# Binding the helical face of a ribosomal-protein-alanine N-acetyltransferase

A tryptophan on one of the target's helices marked the site, with a proline beside it and several arginines nearby. The target was a ribosomal-protein-alanine N-acetyltransferase from Candidatus Thermoplasmatota, possibly a single domain of that protein, and the binder was a 69-residue miniprotein. All structures and binding outcomes here were predicted by computer, and none was measured.

Target sequence: MEARIRDMVLEDLPWVVATAHRTLSERYRPSLFTDILARWPRGCLIAEASGRRVGFLMGALYGSEARVLMVAVVEEFRRRGIGTALMEEFERRAKESGAQRITLEVRTSNDGAIRLYRRLGYRVVGTLISYYADGSDAFLMEKVLEH

Starting binder: MSERKKAILFIIRLFEEYDVGDSSKEEVREKFLKRIREEFGGNPEKFKIYVEVMEIVLREYFGFNDENQ

The predicted pose of the binder on its target:
Amino acid sequence: MEARIRDMVLEDLPWVVATAHRTLSERYRPSLFTDILARWPRGCLIAEASGRRVGFLMGALYGSEARVLMVAVVEEFRRRGIGTALMEEFERRAKESGAQRITLEVRTSNDGAIRLYRRLGYRVVGTLISYYADGSDAFLMEKVLEH
Amino acid sequence: MSERKKAILFIIRLFEEYDVGDSSKEEVREKFLKRIREEFGGNPEKFKIYVEVMEIVLREYFGFNDENQ
């Protein structure tokens, strides 16, 4: 019962916005989601399992740098490799689009996500003090892509 | 762009415009329906599409699971 990763389309956005609101610590304006999808559709992904949407990833491309802006997996489906599948597909998409590195921010207290990103080859390259609205710090993590 | 896609974008904009923080589904529905009637009430075909999309979006936003038996 493995997750299938597919392109995000406009019709997914109501679900994506609702899921982000439920699962992410930061609250994002709904128009941000439409802007991200419009700017680089190839970097926006849906994970499906058991006949339903179970996760998403939205990213951006700035020249040779791709950024993971948001990634979420619904709670019932966490720790089943879905986050890994989303990240691996994003890396393929970023490479196809000419990116040479991927960056992301993660709460310094989010040990699980940090462990996942390290397994995927990301390294901490900076700390962003009081980065989040609640005053929490973030690690800036980076993976250099080959070829 | 299809009218259904336009309706999705319109409803997403309304969430932002009305700042739908702690509002109930019913309160949000009333506000959105009023706005749809103002914009599309003179066009029965469009009105139906926008209301239908609104109901789908509200269901996904407030969650089926929160109201299951």

The binder met the target with two helices. On its first helix, K5, I8, L9 and I12 lay along a patch formed by the target's L10, E11, L13, P14, P30 and T34, while E16 reached the target's R29 and S31. On its third helix, V57, E60 and Y61 faced the target's P14, W15 (the tryptophan), A18, R22 and R53.

## Trial 1: F to M at position 15

Changing F to M at position 15 of the binder greatly strengthened predicted binding. The phenylalanine, on the first helix, had only grazed the target's P30, whereas methionine settled against it. A flexible nonpolar chain can probably fit around a proline ring where a rigid aromatic group cannot. The binder's E60 lost a hydrogen bond to the backbone of the target's W15, but the gain came regardless, and M15 was carried forward.

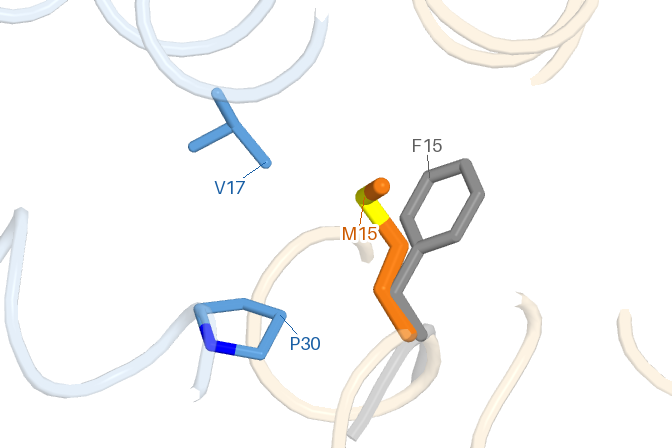
F to M at binder position 15 near the target's V17 and P30, with the old side chain in gray, the new one in orange and target residues in blue. In every panel, a dashed line is a polar contact in that particular model; only those that persist from model to model count as bonds in the text.

## Trial 2: E to V at position 60

When E to V at position 60 was compared with the best design so far, the predicted advantage went to the existing design. From the third helix, glutamate had touched the target's P14 and W15, formed a salt bridge with R53 and hydrogen-bonded to R22 through its own backbone. Valine kept only the W15 contact, presumably being too short and nonpolar to do the rest. E60 stayed.

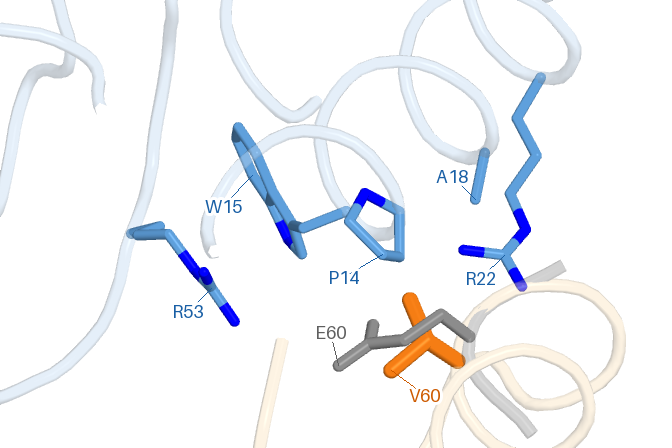
E to V at binder position 60, with the target's P14, W15, A18, R22 and R53.

## Trial 3: M to Q at position 15 and E to A at position 16

The variant with M to Q at position 15 and E to A at position 16 was predicted to be less able to bind. Glutamine still lay against the target's P30, though with a more polar surface. Alanine touched the target's P30 and S31 but gave up the glutamate's salt bridge to R29 and its hydrogen bonds to the side chain and backbone of S31. Either mutation could have caused the loss, and neither was kept.

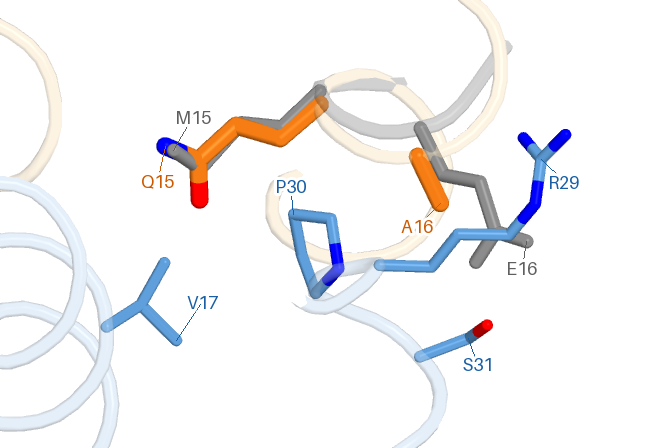
M to Q at binder position 15 and E to A at position 16, with the target's V17, R29, P30 and S31.

## Trial 4: E to D at position 67

Once E to D at position 67 was made, the modelled interaction remained about as strong as before. This residue sat in a loop near the binder's C-terminus, and neither acid made lasting contact with the target. The mutation was not adopted.

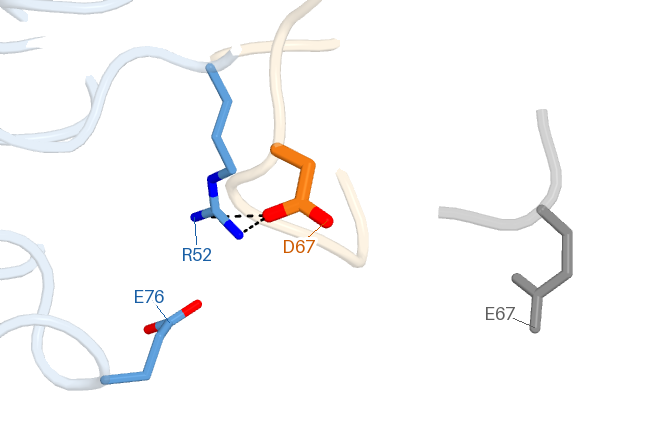
E to D at binder position 67, with the old binder laid onto the new pose and the target's R52 and E76 drawn.

## Trial 5: K to Q at position 5

For K to Q at position 5, the predicted outcome was a gain of affinity. Lysine, near the start of the first helix, had rested against the target's L10 and E11 without forming a salt bridge. Glutamine kept the L10 contact and added a hydrogen bond to E11. A well-placed amide apparently served better than an opposite charge that found no firm pairing. Q5 joined M15 in the best design so far.

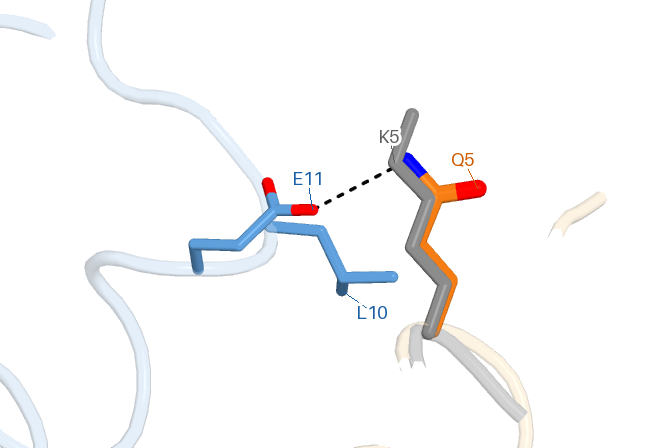
K to Q at binder position 5, with the target's L10 and E11.

## Trial 6: Q to W at position 5 and I to V at position 8

The computation placed Q to W at position 5, together with I to V at position 8, far below the best design so far. Glutamine had hydrogen-bonded to the target's E11, and isoleucine had spanned L10, E11 and P14. The variant could not be placed reliably on the target, so its new contacts were unknown. A bulky indole may have crowded the site, or the smaller valine may have left a gap. Both mutations were discarded.

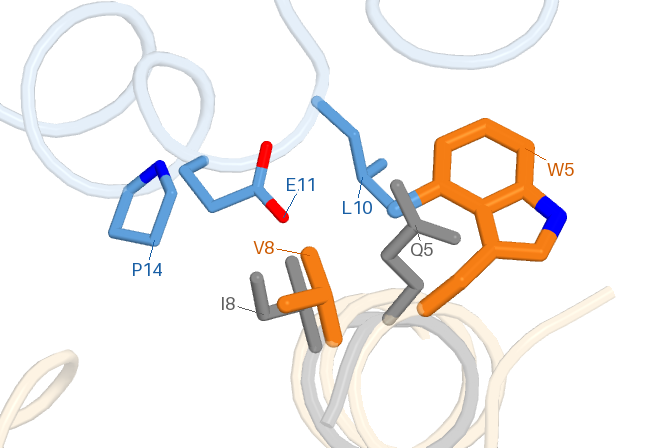
Q to W at binder position 5 and I to V at position 8, with the target's L10, E11 and P14.

## Trial 7: I to M at position 8 and E to H at position 67

Introducing I to M at position 8 and E to H at position 67 weakened predicted binding. Methionine reached the same target residues as isoleucine, namely L10, E11 and P14, and position 67 stayed clear of the target, so the contacts did not explain the loss. Isoleucine's firmer, branched shape may have fitted better, but the two mutations were not separated. Neither was retained.

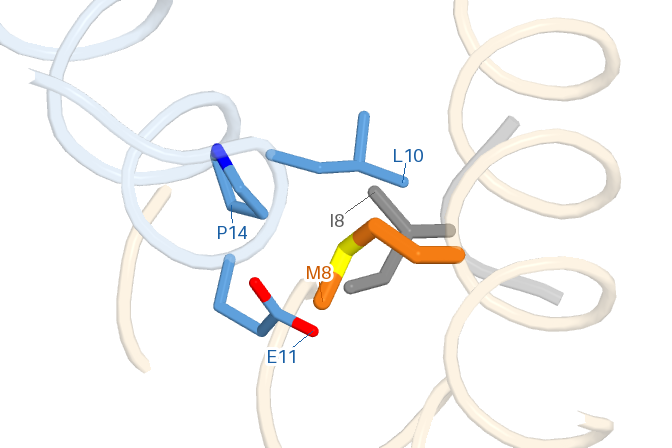
I to M at binder position 8, with the target's L10, E11 and P14.

## Trial 8: E to R at position 60

Set against E to R at position 60, the best design so far held the advantage in predicted binding. Arginine preserved the contacts with the target's P14 and W15 and the backbone hydrogen bond to R22. In place of the salt bridge, however, it brought a positive charge close to the target's R53. With the other contacts intact, that reversal was the likely cause. Glutamate was kept.

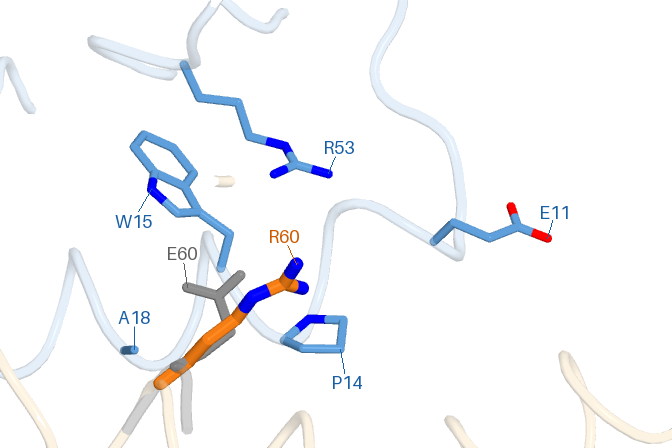
E to R at binder position 60, with the target's E11, P14, W15, A18 and R53.

## Trial 9: E to W at position 60

E to W at position 60 was expected to leave the binder far less able to bind. The new tryptophan still touched the target's W15 and kept the backbone hydrogen bond to R22, but lost both P14 and R53. A fresh contact between the binder's Y61 and the target's V17 did not compensate. Valine had lost more contacts at less cost, so the bulk of the indole may have added a penalty of its own. The mutation was dropped.

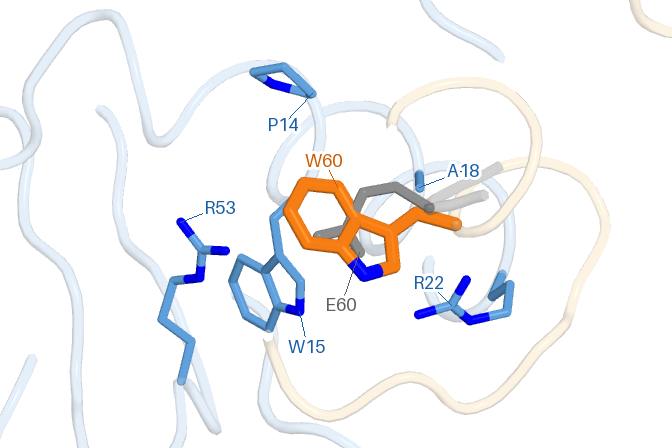
E to W at binder position 60, with the target's P14, W15, A18, R22 and R53.

## Trial 10: E to D at position 16 and Y to F at position 61

With E to D at position 16 and Y to F at position 61 in place, the modelled interaction was strengthened. Aspartate kept both hydrogen bonds to the target's S31 and lay against R29 and S31, but gave up the R29 salt bridge and the P30 contact. On the third helix, tyrosine had by then been touching the target's A18 and H21 and hydrogen-bonding to H21. Phenylalanine kept the packing without that bond.

The contacts alone did not account for the gain. A shorter acid may have held S31 with less loss of flexibility, or the ring may have seated better without its hydroxyl. Neither mutation could be credited separately, and both were carried forward.

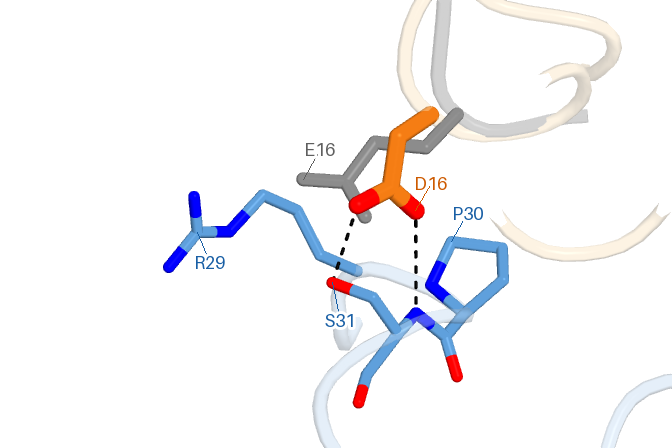
E to D at binder position 16, with the target's R29, P30 and S31.

## Trial 11: E to D at position 67

Tried on the updated binder, E to D at position 67 gave essentially no change in predicted affinity. The loop residue again had no persistent partner on the target in either form, and E67 remained.

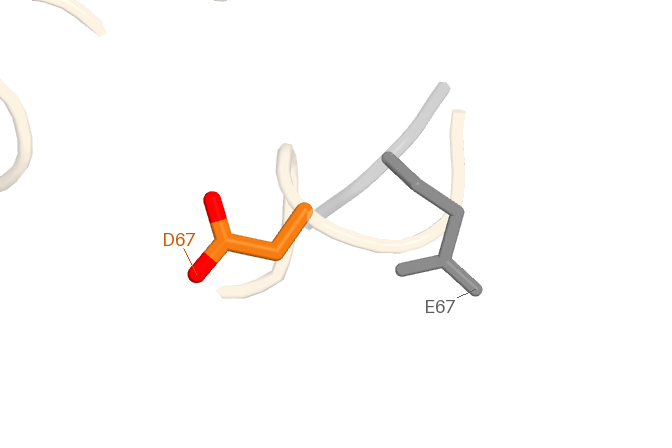
E to D at binder position 67, with no target residue near enough to be drawn.

## Trial 12: L to V at position 9 and E to Y at position 60

The prediction put L to V at position 9, combined with E to Y at position 60, about level with the best design so far. On the first helix, valine kept leucine's contact with the target's L10 but no longer reached T34. Tyrosine preserved the contacts with the target's P14, W15 and R22, and exchanged the R53 salt bridge for a hydrogen bond. Its hydroxyl seemed to offer the arginine a partner that valine, arginine and tryptophan had not. The pair was not adopted.

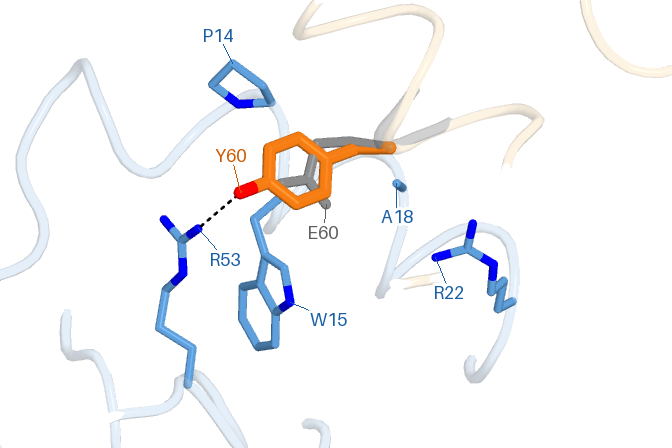
E to Y at binder position 60, with the target's P14, W15, A18, R22 and R53.

## Trial 13: V to A at position 28 and E to D at position 67

Making V to A at position 28 and E to D at position 67 left predicted binding much as it was. Position 28 lay on the binder's second helix and, like position 67, had no regular contact with the target before or after mutation. Neither change was kept.

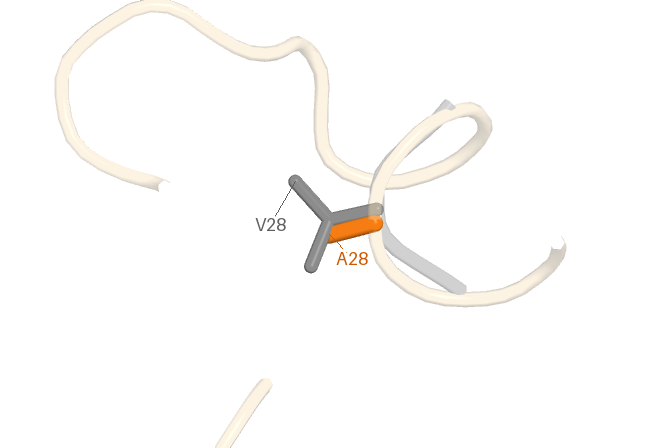
V to A at binder position 28, with no target residue within drawing range.

## Trial 14: E to Y at position 60 and E to D at position 67

E to Y at position 60 with E to D at position 67 roughly tied with the best design so far in predicted binding. Tyrosine again hydrogen-bonded to the target's R53 and maintained the glutamate's other contacts, while D67 merely brushed the target's R52. Since D67 alone had been neutral, tyrosine appeared to be a fair substitute for glutamate. That in turn suggested that V9 had cost little in trial 12. The design stayed unchanged.

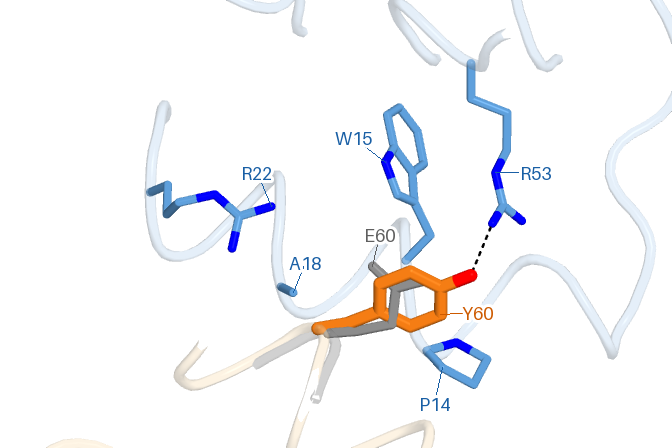
E to Y at binder position 60, shown among the target's P14, W15, A18, R22 and R53.

## Trial 15: M to D at position 15

The variant with M to D at position 15 was computed to be much less able to bind. Aspartate still touched the target's P30, but set a charged group against a nonpolar ring, probably at the cost of shedding water with nothing to pair with. The binder's F61 also shifted, losing the target's H21 and gaining V17. Methionine was retained.

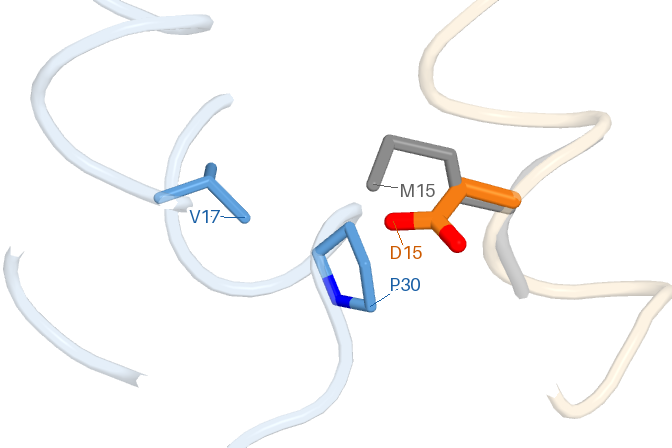
M to D at binder position 15, with the target's V17 and P30.

## Trial 16: D to H at position 16

Once D to H at position 16 was made, the predicted interaction was severely undermined. Histidine lay against the target's R29 and S31 as aspartate had, but both hydrogen bonds to S31 disappeared, along with the negative charge beside R29. The position seemed to need a carboxylate to accept those bonds, a reading also consistent with the alanine variant. D16 stayed.

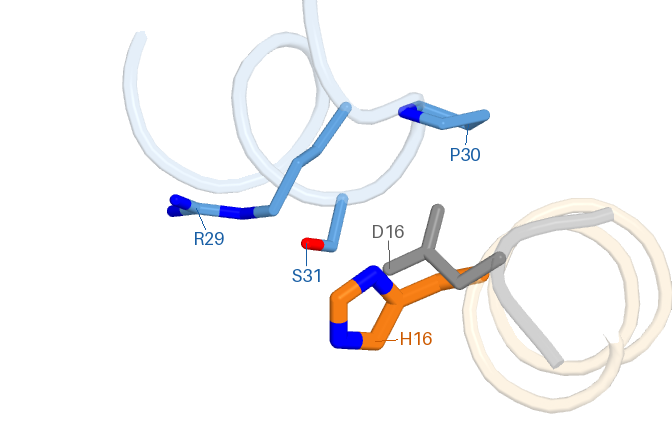
D to H at binder position 16, with the target's R29, P30 and S31.

## The final design

The best design overall came from trial 10. It carried K to Q at position 5, F to M at position 15, E to D at position 16 and Y to F at position 61. It was predicted to bind far better than the starting binder, and its interface was modelled with confidence.

Final binder: MSERQKAILFIIRLMDEYDVGDSSKEEVREKFLKRIREEFGGNPEKFKIYVEVMEIVLREFFGFNDENQ

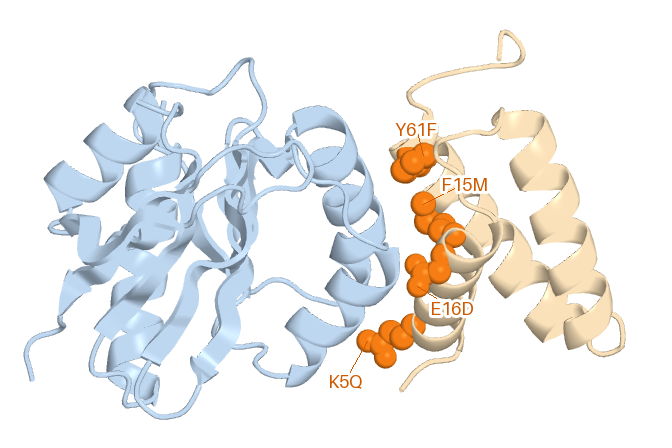
The whole final complex, with the target in pale blue, the binder in pale orange and the side chains that differ from the start as orange spheres.

## What this target wanted from a binder

On the binder's first helix, the predictions favored a flexible nonpolar side chain at position 15 against the target's P30, with methionine well ahead of phenylalanine or aspartate. They favored an acid at position 16 to hydrogen-bond with the target's S31, although a salt bridge to R29 was dispensable. At position 5, glutamine bonded to the target's E11 was preferred over lysine. The binder's I8, L9 and I12 supplied the hydrophobic ridge between these positions. Position 9 seemed to tolerate valine, both paired mutations involving I8 fared worse, and I12 was never varied.

On the third helix, the predictions favored a residue at position 60 that could lie along the target's P14 and W15 while giving R53 a polar partner, as glutamate and tyrosine did. The untested V57 covered the target's P14, and an aromatic ring at position 61 met A18 and H21 with no apparent need for a hydroxyl.

The choices to avoid, by these predictions, were an acid against the target's P30, histidine in place of the acid at binder position 16, and valine, arginine or tryptophan at position 60. Conservative mutations away from the interface, at binder positions 28 and 67, offered no predicted benefit.